# Editing a nanobody against a Streptomyces DUF7848 protein

The target is a DUF7848 domain-containing protein from Streptomyces.

Target sequence: MTVRAVLRHVRQVMRRHPSAETTATARCLDPDCRWTAAPTGNADVCTDMCIEHTGRTGHTTFLREFSEVAVVERVP

Starting nanobody, numbered sequentially along the chain: QVQLVESGGGLVQAGGSLRLSCAASGFIDDDNYIWWYRQAPGKEREWVAAISLATGKTWYADSVKGRFTISRDNAKNTVYLQMNSLKPEDTAVYYCNVAVLDRSGRRNRYWGQGTQVTVSA

A model of the two together, with the target as the first chain:
């Protein structure tokens, strides 16, 4: 018997709300750099923009912010 | 002071095409992007596409990939959104925007007025 089997009757999971927009932003933390990635609906795009910035500048450290709407659902 | 003006919207039948323009005036730094968003009635504004002003690289939302193409005319500081194979679900007001550095080092979004695209069945 696994812990999953015991918890199945009360198991809840969090899922991203399928109709709500996710948002990802980023800014470069290199001194005196003012680069940002403005909000997108796709975190992979935000990541790719950071990688592009690194390729152009050599700057490697970013603050990323991610937001989503999520719902808690019971798993049958 | 940055200003954006969208144009090229209109009424088109499903399967048709439109080309939107985003004309920017004022200073925009080279390390920036031009973004397209759209908003259908009763829905939240959603991201559609982006282009890097530094490199010309492009990105698309999954719902438009393969049908929409974003491009840029460097000489005129104008960005285009070519929309092909249009569907009624593409009906929305389309906005371009840019996030421009202010004097405090924050980026502020500047939006155009929007251009209406209506796709009839």
């Amino acid at each position: 018997m696994t812990v999953r089997a015991v918890l199945r009757h009360v198991r809840q999971v969090m899922r991203r709300h399928p109709s709500a927009e996710t948002t990802a932003t980023a800014r470069c933390l290199d001194p005196d750099c003012r680069w940002t990635a403005a909000p997108t609906g796709n975190a992979d795009v935000c990541t790719d923009m950071c990688i592009e910035h690194t390729g152009r500048t050599g700057h490697t450290t970013f603050l990323r912010e991610f937001s989503e709407v999520a719902v808690v659902e019971r798993v049958p | 002071q940055v200003q954006l003006v969208e144009s090229g919207g209109g009424l088109v039948q499903a399967g048709g095409s439109l080309r939107l323009s985003c004309a920017a005036s004022g200073f925009i730094d080279d390390d920036n992007y031009i973004w397209w968003y759209r908003q259908a009635p009763g829905k939240e504004r959603e991201w559609v596409a982006a282009i890097s002003l530094a490199t010309g690289k492009t990105w698309y939302a999954d719902s438009v990939k393969g049908r929409f193409t974003i491009s840029r005319d460097n000489a005129k500081n104008t960005v285009y959104l070519q929309m092909n194979s249009l569907k009624p679900e593409d009906t929305a007001v389309y906005y371009c925007n840019v996030a421009v550095l202010d004097r405090s080092g924050r980026r502020n979004r500047y939006w155009g007025q929007g251009t209406q695209v209506t796709v009839s069945a």

All structures and effects described here come from computation, and none has been measured in the laboratory.

## R103E

The R103E mutant ranks about level with its parent, the starting nanobody. Neither arginine nor glutamate at this CDR3 position keeps steady contact with the target, so the charge reversal has little to act on. The edit is not kept.

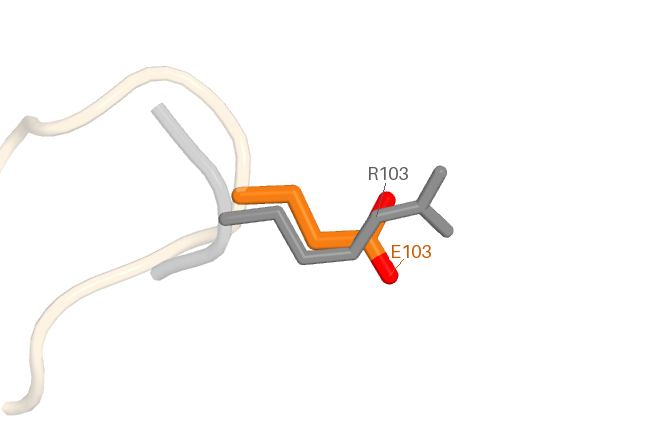
R103E, with no target residue near enough to draw; close-ups show the old side chain in gray, the new one in orange and target residues in blue. Dashes in these pictures mark polar contacts in a single prediction; the text counts only contacts that most of the models share.

## W35I

With W35I, the nanobody is a far better predicted binder. Its CDR1 tryptophan lies against target A38, T40 and M49, whereas isoleucine touches only A38. However, binder Y33 gains contact with target A37 and A38, and the backbone of framework W47 forms a hydrogen bond to target E21. The smaller side chain probably lets its neighbours settle closer to the target. This mutant becomes the parent.

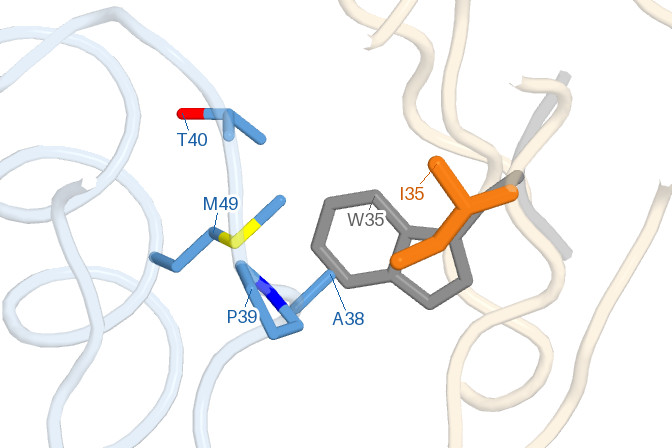
W35I beside target A38, P39, T40 and M49.

## K57R

K57R leaves the ranking essentially unchanged. Both lysine and arginine at this CDR2 position form a salt bridge with target D48. Arginine also packs against that residue, but the hydrogen bond from binder W47 to target E21 is lost. The parent keeps its lysine.

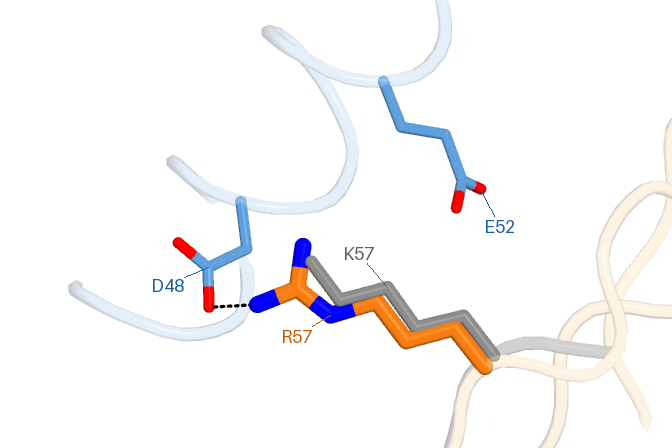
K57R with target D48 and E52.

## G105A

The G105A mutant scores about the same as the parent. The CDR3 glycine only grazes target R34, and alanine finds no lasting partner, so the extra methyl group adds no packing. Glycine stays.

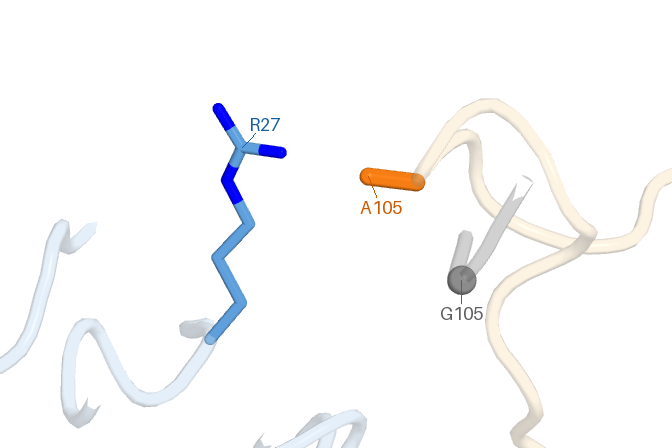
G105A near target R27, with the old binder superimposed on the new pose.

## R107D

R107D makes little difference to the ranking. In CDR3, arginine hydrogen-bonds to the backbone of target R34 and rests on target T36. Aspartate does neither, and binder Y33 loses its hydrogen bond to target W35. New packing of binder A99 on target A38 and binder L101 on target T36 may compensate. The edit is dropped.

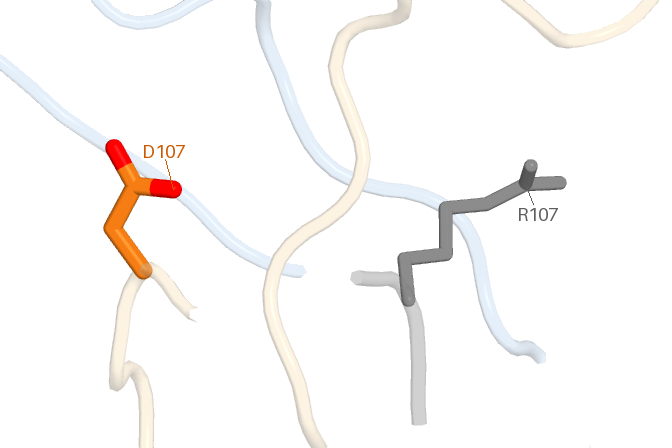
R107D, with the old binder overlaid on the new pose and no target residue close enough to show.

## T55I+K57I

The modelled interface deteriorates sharply with T55I+K57I, and the mutant cannot be placed reliably on the target. In the parent's CDR2, T55 hydrogen-bonds to target E52 and contacts target R56, while K57 pairs with target D48. Isoleucine offers neither a hydroxyl nor a charge to these acidic helix residues. That is a plausible cause, although the two edits cannot be judged separately. Neither is kept.

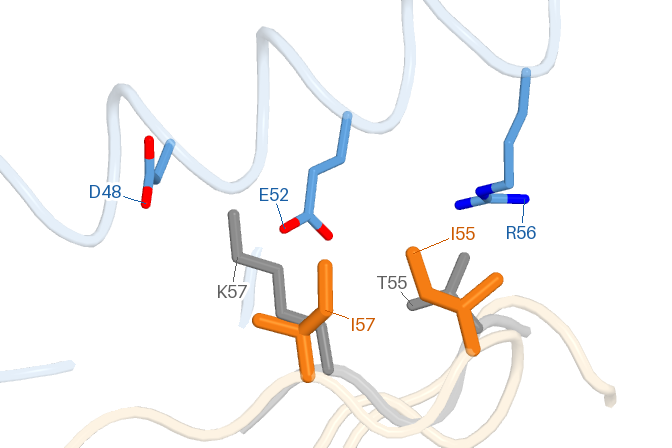
T55I+K57I with target D48, E52 and R56.

## Y33G

Y33G gives a poorer predicted binder. The CDR1 tyrosine hydrogen-bonds to target W35 and E52, and its ring packs against target W35, A37, A38 and M49. Glycine keeps none of these contacts, and the pose shifts. Binder D31 and L101 find new partners, but apparently cannot make up for a side chain that spans the target's loop and helix. Tyrosine is retained.

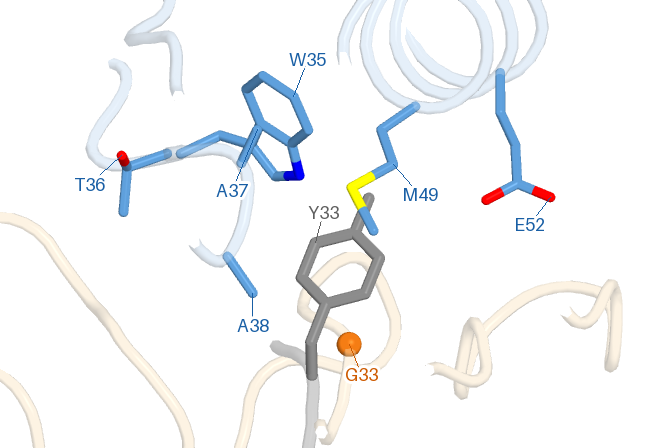
Y33G among target W35, T36, A37, A38, M49 and E52.

## A54W

The A54W mutant ranks higher than the parent. Alanine at this CDR2 position reaches only target R56, while tryptophan covers both E52 and R56. A broad ring is well suited to lying along such long side chains, which may explain the gain. Binder D31, R107 and R109 also add packing against target R56, W35 and A38, respectively. The new parent carries W35I+A54W.

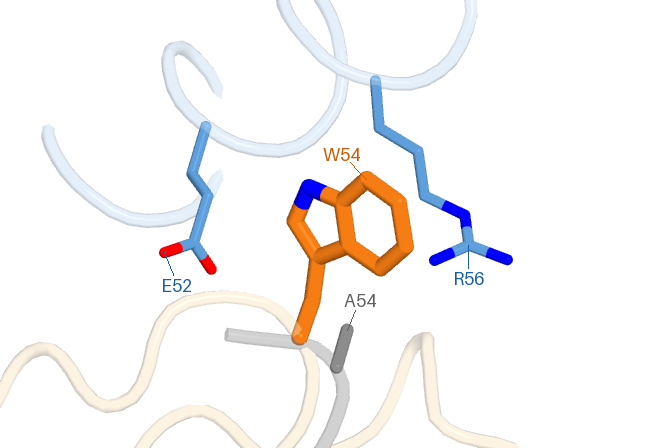
A54W against target E52 and R56.

## W59L

W59L scores far below the parent, with no dependable binding pose. The CDR2 tryptophan lies across V45, D48 and M49 of the target helix and donates a hydrogen bond to D48. Leucine is hydrophobic too, but it is smaller and has no side-chain donor, so it probably fills neither role adequately. The edit is discarded.

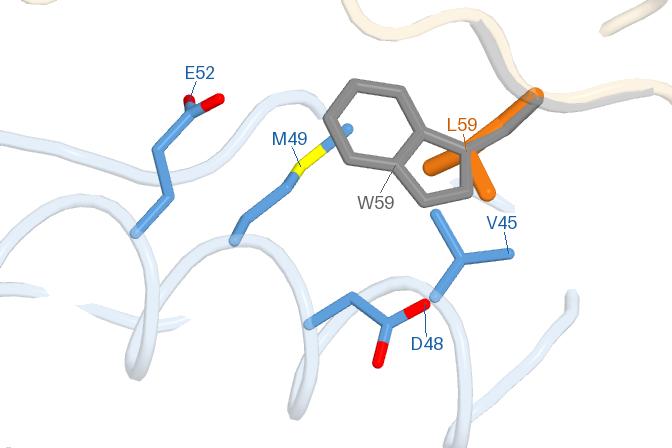
W59L with target V45, D48, M49 and E52, the mutant superimposed on the parent's pose.

## W54Y+T55F

Together, W54Y+T55F rank much lower than the parent. In CDR2, Y54 keeps the contact with target R56 but loses E52. F55 touches target E52, G55 and R56, yet cannot make threonine's hydrogen bond to E52. Binder D31 and Y33 also lose their hold on target W35. Both mutants that replace T55 fare badly, suggesting that its hydroxyl matters, but each contains a second edit. The parent stands.

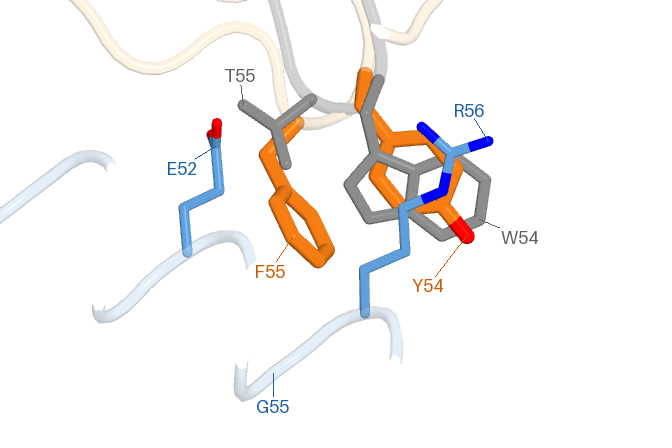
W54Y+T55F beside target E52, G55 and R56.

## K57R with W54 present

On the W35I+A54W parent, K57R scores lower. As before, arginine preserves the salt bridge to target D48 and adds packing there, so the local contacts do not explain the decline. Farther away, CDR3 gains contacts with target R34, W35 and T36, while binder D31 loses target W35 and R56, and binder Y33 loses its hydrogen bond to target W35. The effect of a conservative edit seems to depend on the rest of the binder. Lysine stays.

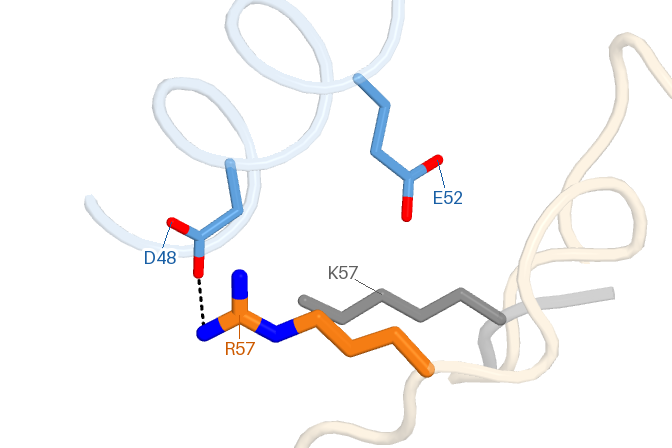
K57R in the W54 background, with target D48 and E52.

## Y33R+R109D

The Y33R+R109D mutant is a much poorer predicted binder, and its position on the target is uncertain. The edits remove the CDR1 ring that contacts target W35, A38, M49 and E52, along with the CDR3 arginine that rests on target A38 and P39. Charged R33 may suit its largely nonpolar surroundings poorly, and short D109 may not reach the target loop. Their separate effects are unknown, and neither is carried forward.

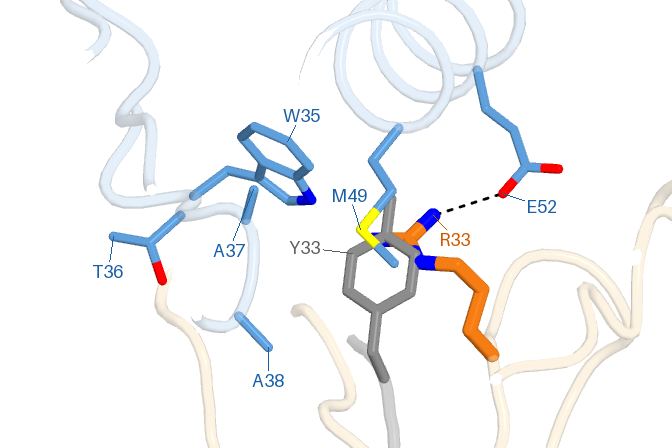
The Y33R edit among target W35, T36, A37, A38, M49 and E52.

## W54S

With W54S, the modelled interface deteriorates. Serine touches target R56 and hydrogen-bonds to it, but leaves E52 uncovered. Packing of binder D31 on target R56 and binder R107 on target W35 also disappears. Since both alanine and serine rank below tryptophan, broad coverage appears more useful here than one extra hydrogen bond. W54 is kept.

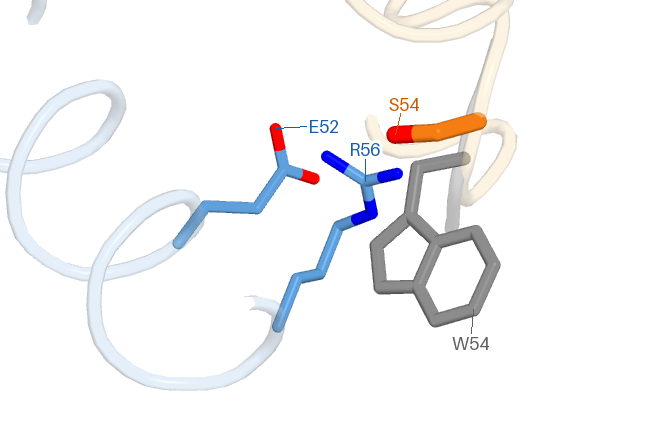
W54S with target E52 and R56.

## A99L

A99L neither raises nor lowers the ranking appreciably. Leucine turns a marginal CDR3 contact with target T36 into firmer packing, but binder R109 loses contact with target A38. These changes may roughly cancel, and alanine is retained.

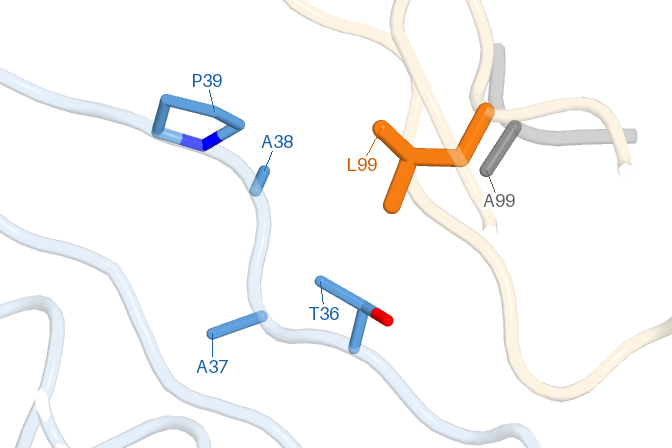
A99L near target T36, A37, A38 and P39.

## D31M

The D31M mutant scores on a par with the parent. The CDR1 aspartate contacts target W35 and R56 and hydrogen-bonds to target H53, whereas methionine has no steady partner. Binder Y33 and R107 lose contacts too. Neighbouring residues seem to take over, as binder D30 forms a salt bridge with target R34 and binder N32 meets target W35. The edit is not adopted.

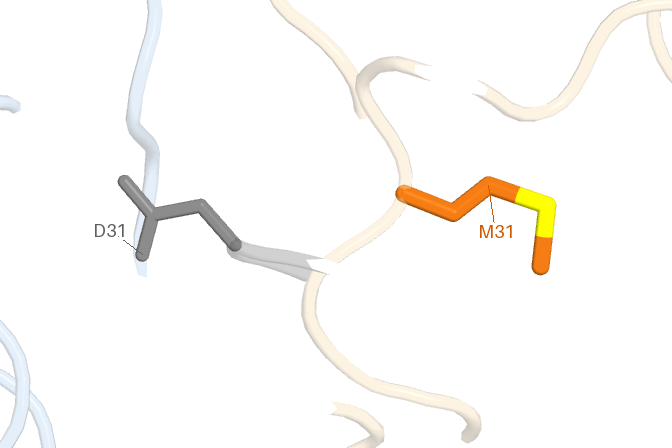
D31M, with the old binder superimposed on the new pose and no target residue within drawing range.

## I35V+K57R

The modelled interface improves with I35V+K57R. In CDR1, valine only brushes target A38, while in CDR2 arginine keeps the salt bridge to target D48 and packs against it. Binder W47 gains contact with target N42, and binder L101 with target R27 and W35. Binder D31 loses target R56, and binder Y33 and R107 each give up a hydrogen bond to the target loop.

K57R alone ranks lower on this same parent, so the gain appears to need I35V, either by itself or in combination with arginine. Further trimming at binder position 35 may again let neighbours settle. Both edits are kept.

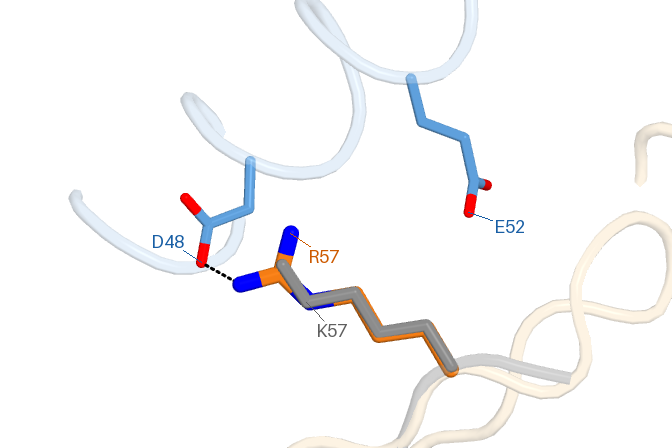
The K57R edit of I35V+K57R, with target D48 and E52.

## What the predictions favor

The best design carries W35V+A54W+K57R relative to the start. It ranks far above the starting nanobody, and its interface is predicted with confidence.

Final sequence: QVQLVESGGGLVQAGGSLRLSCAASGFIDDDNYIVWYRQAPGKEREWVAAISLWTGRTWYADSVKGRFTISRDNAKNTVYLQMNSLKPEDTAVYYCNVAVLDRSGRRNRYWGQGTQVTVSA

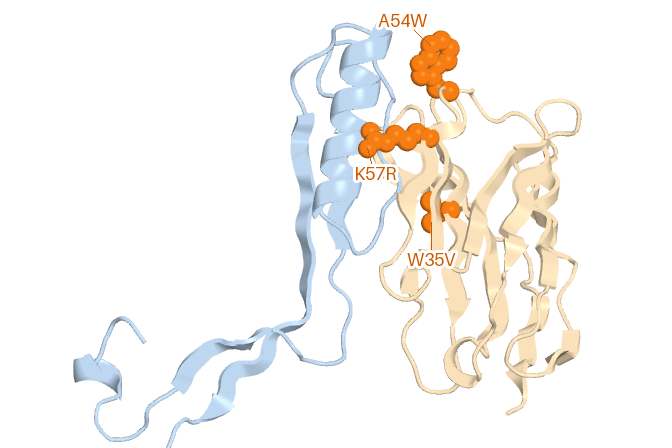
The final complex, with the target in pale blue, the binder in pale orange and side chains that differ from the start as orange spheres.

Along the target helix, the predictions favor aromatic coverage combined with polar partners for the acidic residues. Binder W59 covers target V45, D48 and M49, and binder W54 covers target E52 and R56. A positive side chain at binder position 57 pairs with target D48, with the choice of lysine or arginine depending on context. The hydroxyl of binder T55 serves target E52.

At the target loop, the predictions favor tyrosine at binder position 33, linking target W35 and A38 to the helix, and a modest aliphatic side chain at binder position 35. Framework Y37 and W47 contact target P39 to N42, though neither is tested by an edit. The edits tried at binder positions 31, 99, 103, 105 and 107 make little difference, although R107 is extensively engaged in the final model.

The changes to avoid are tryptophan at binder position 35, loss of the ring at 33, 54 or 59, and edit pairs that replace the polar CDR2 partners of target D48 and E52 with hydrophobic side chains.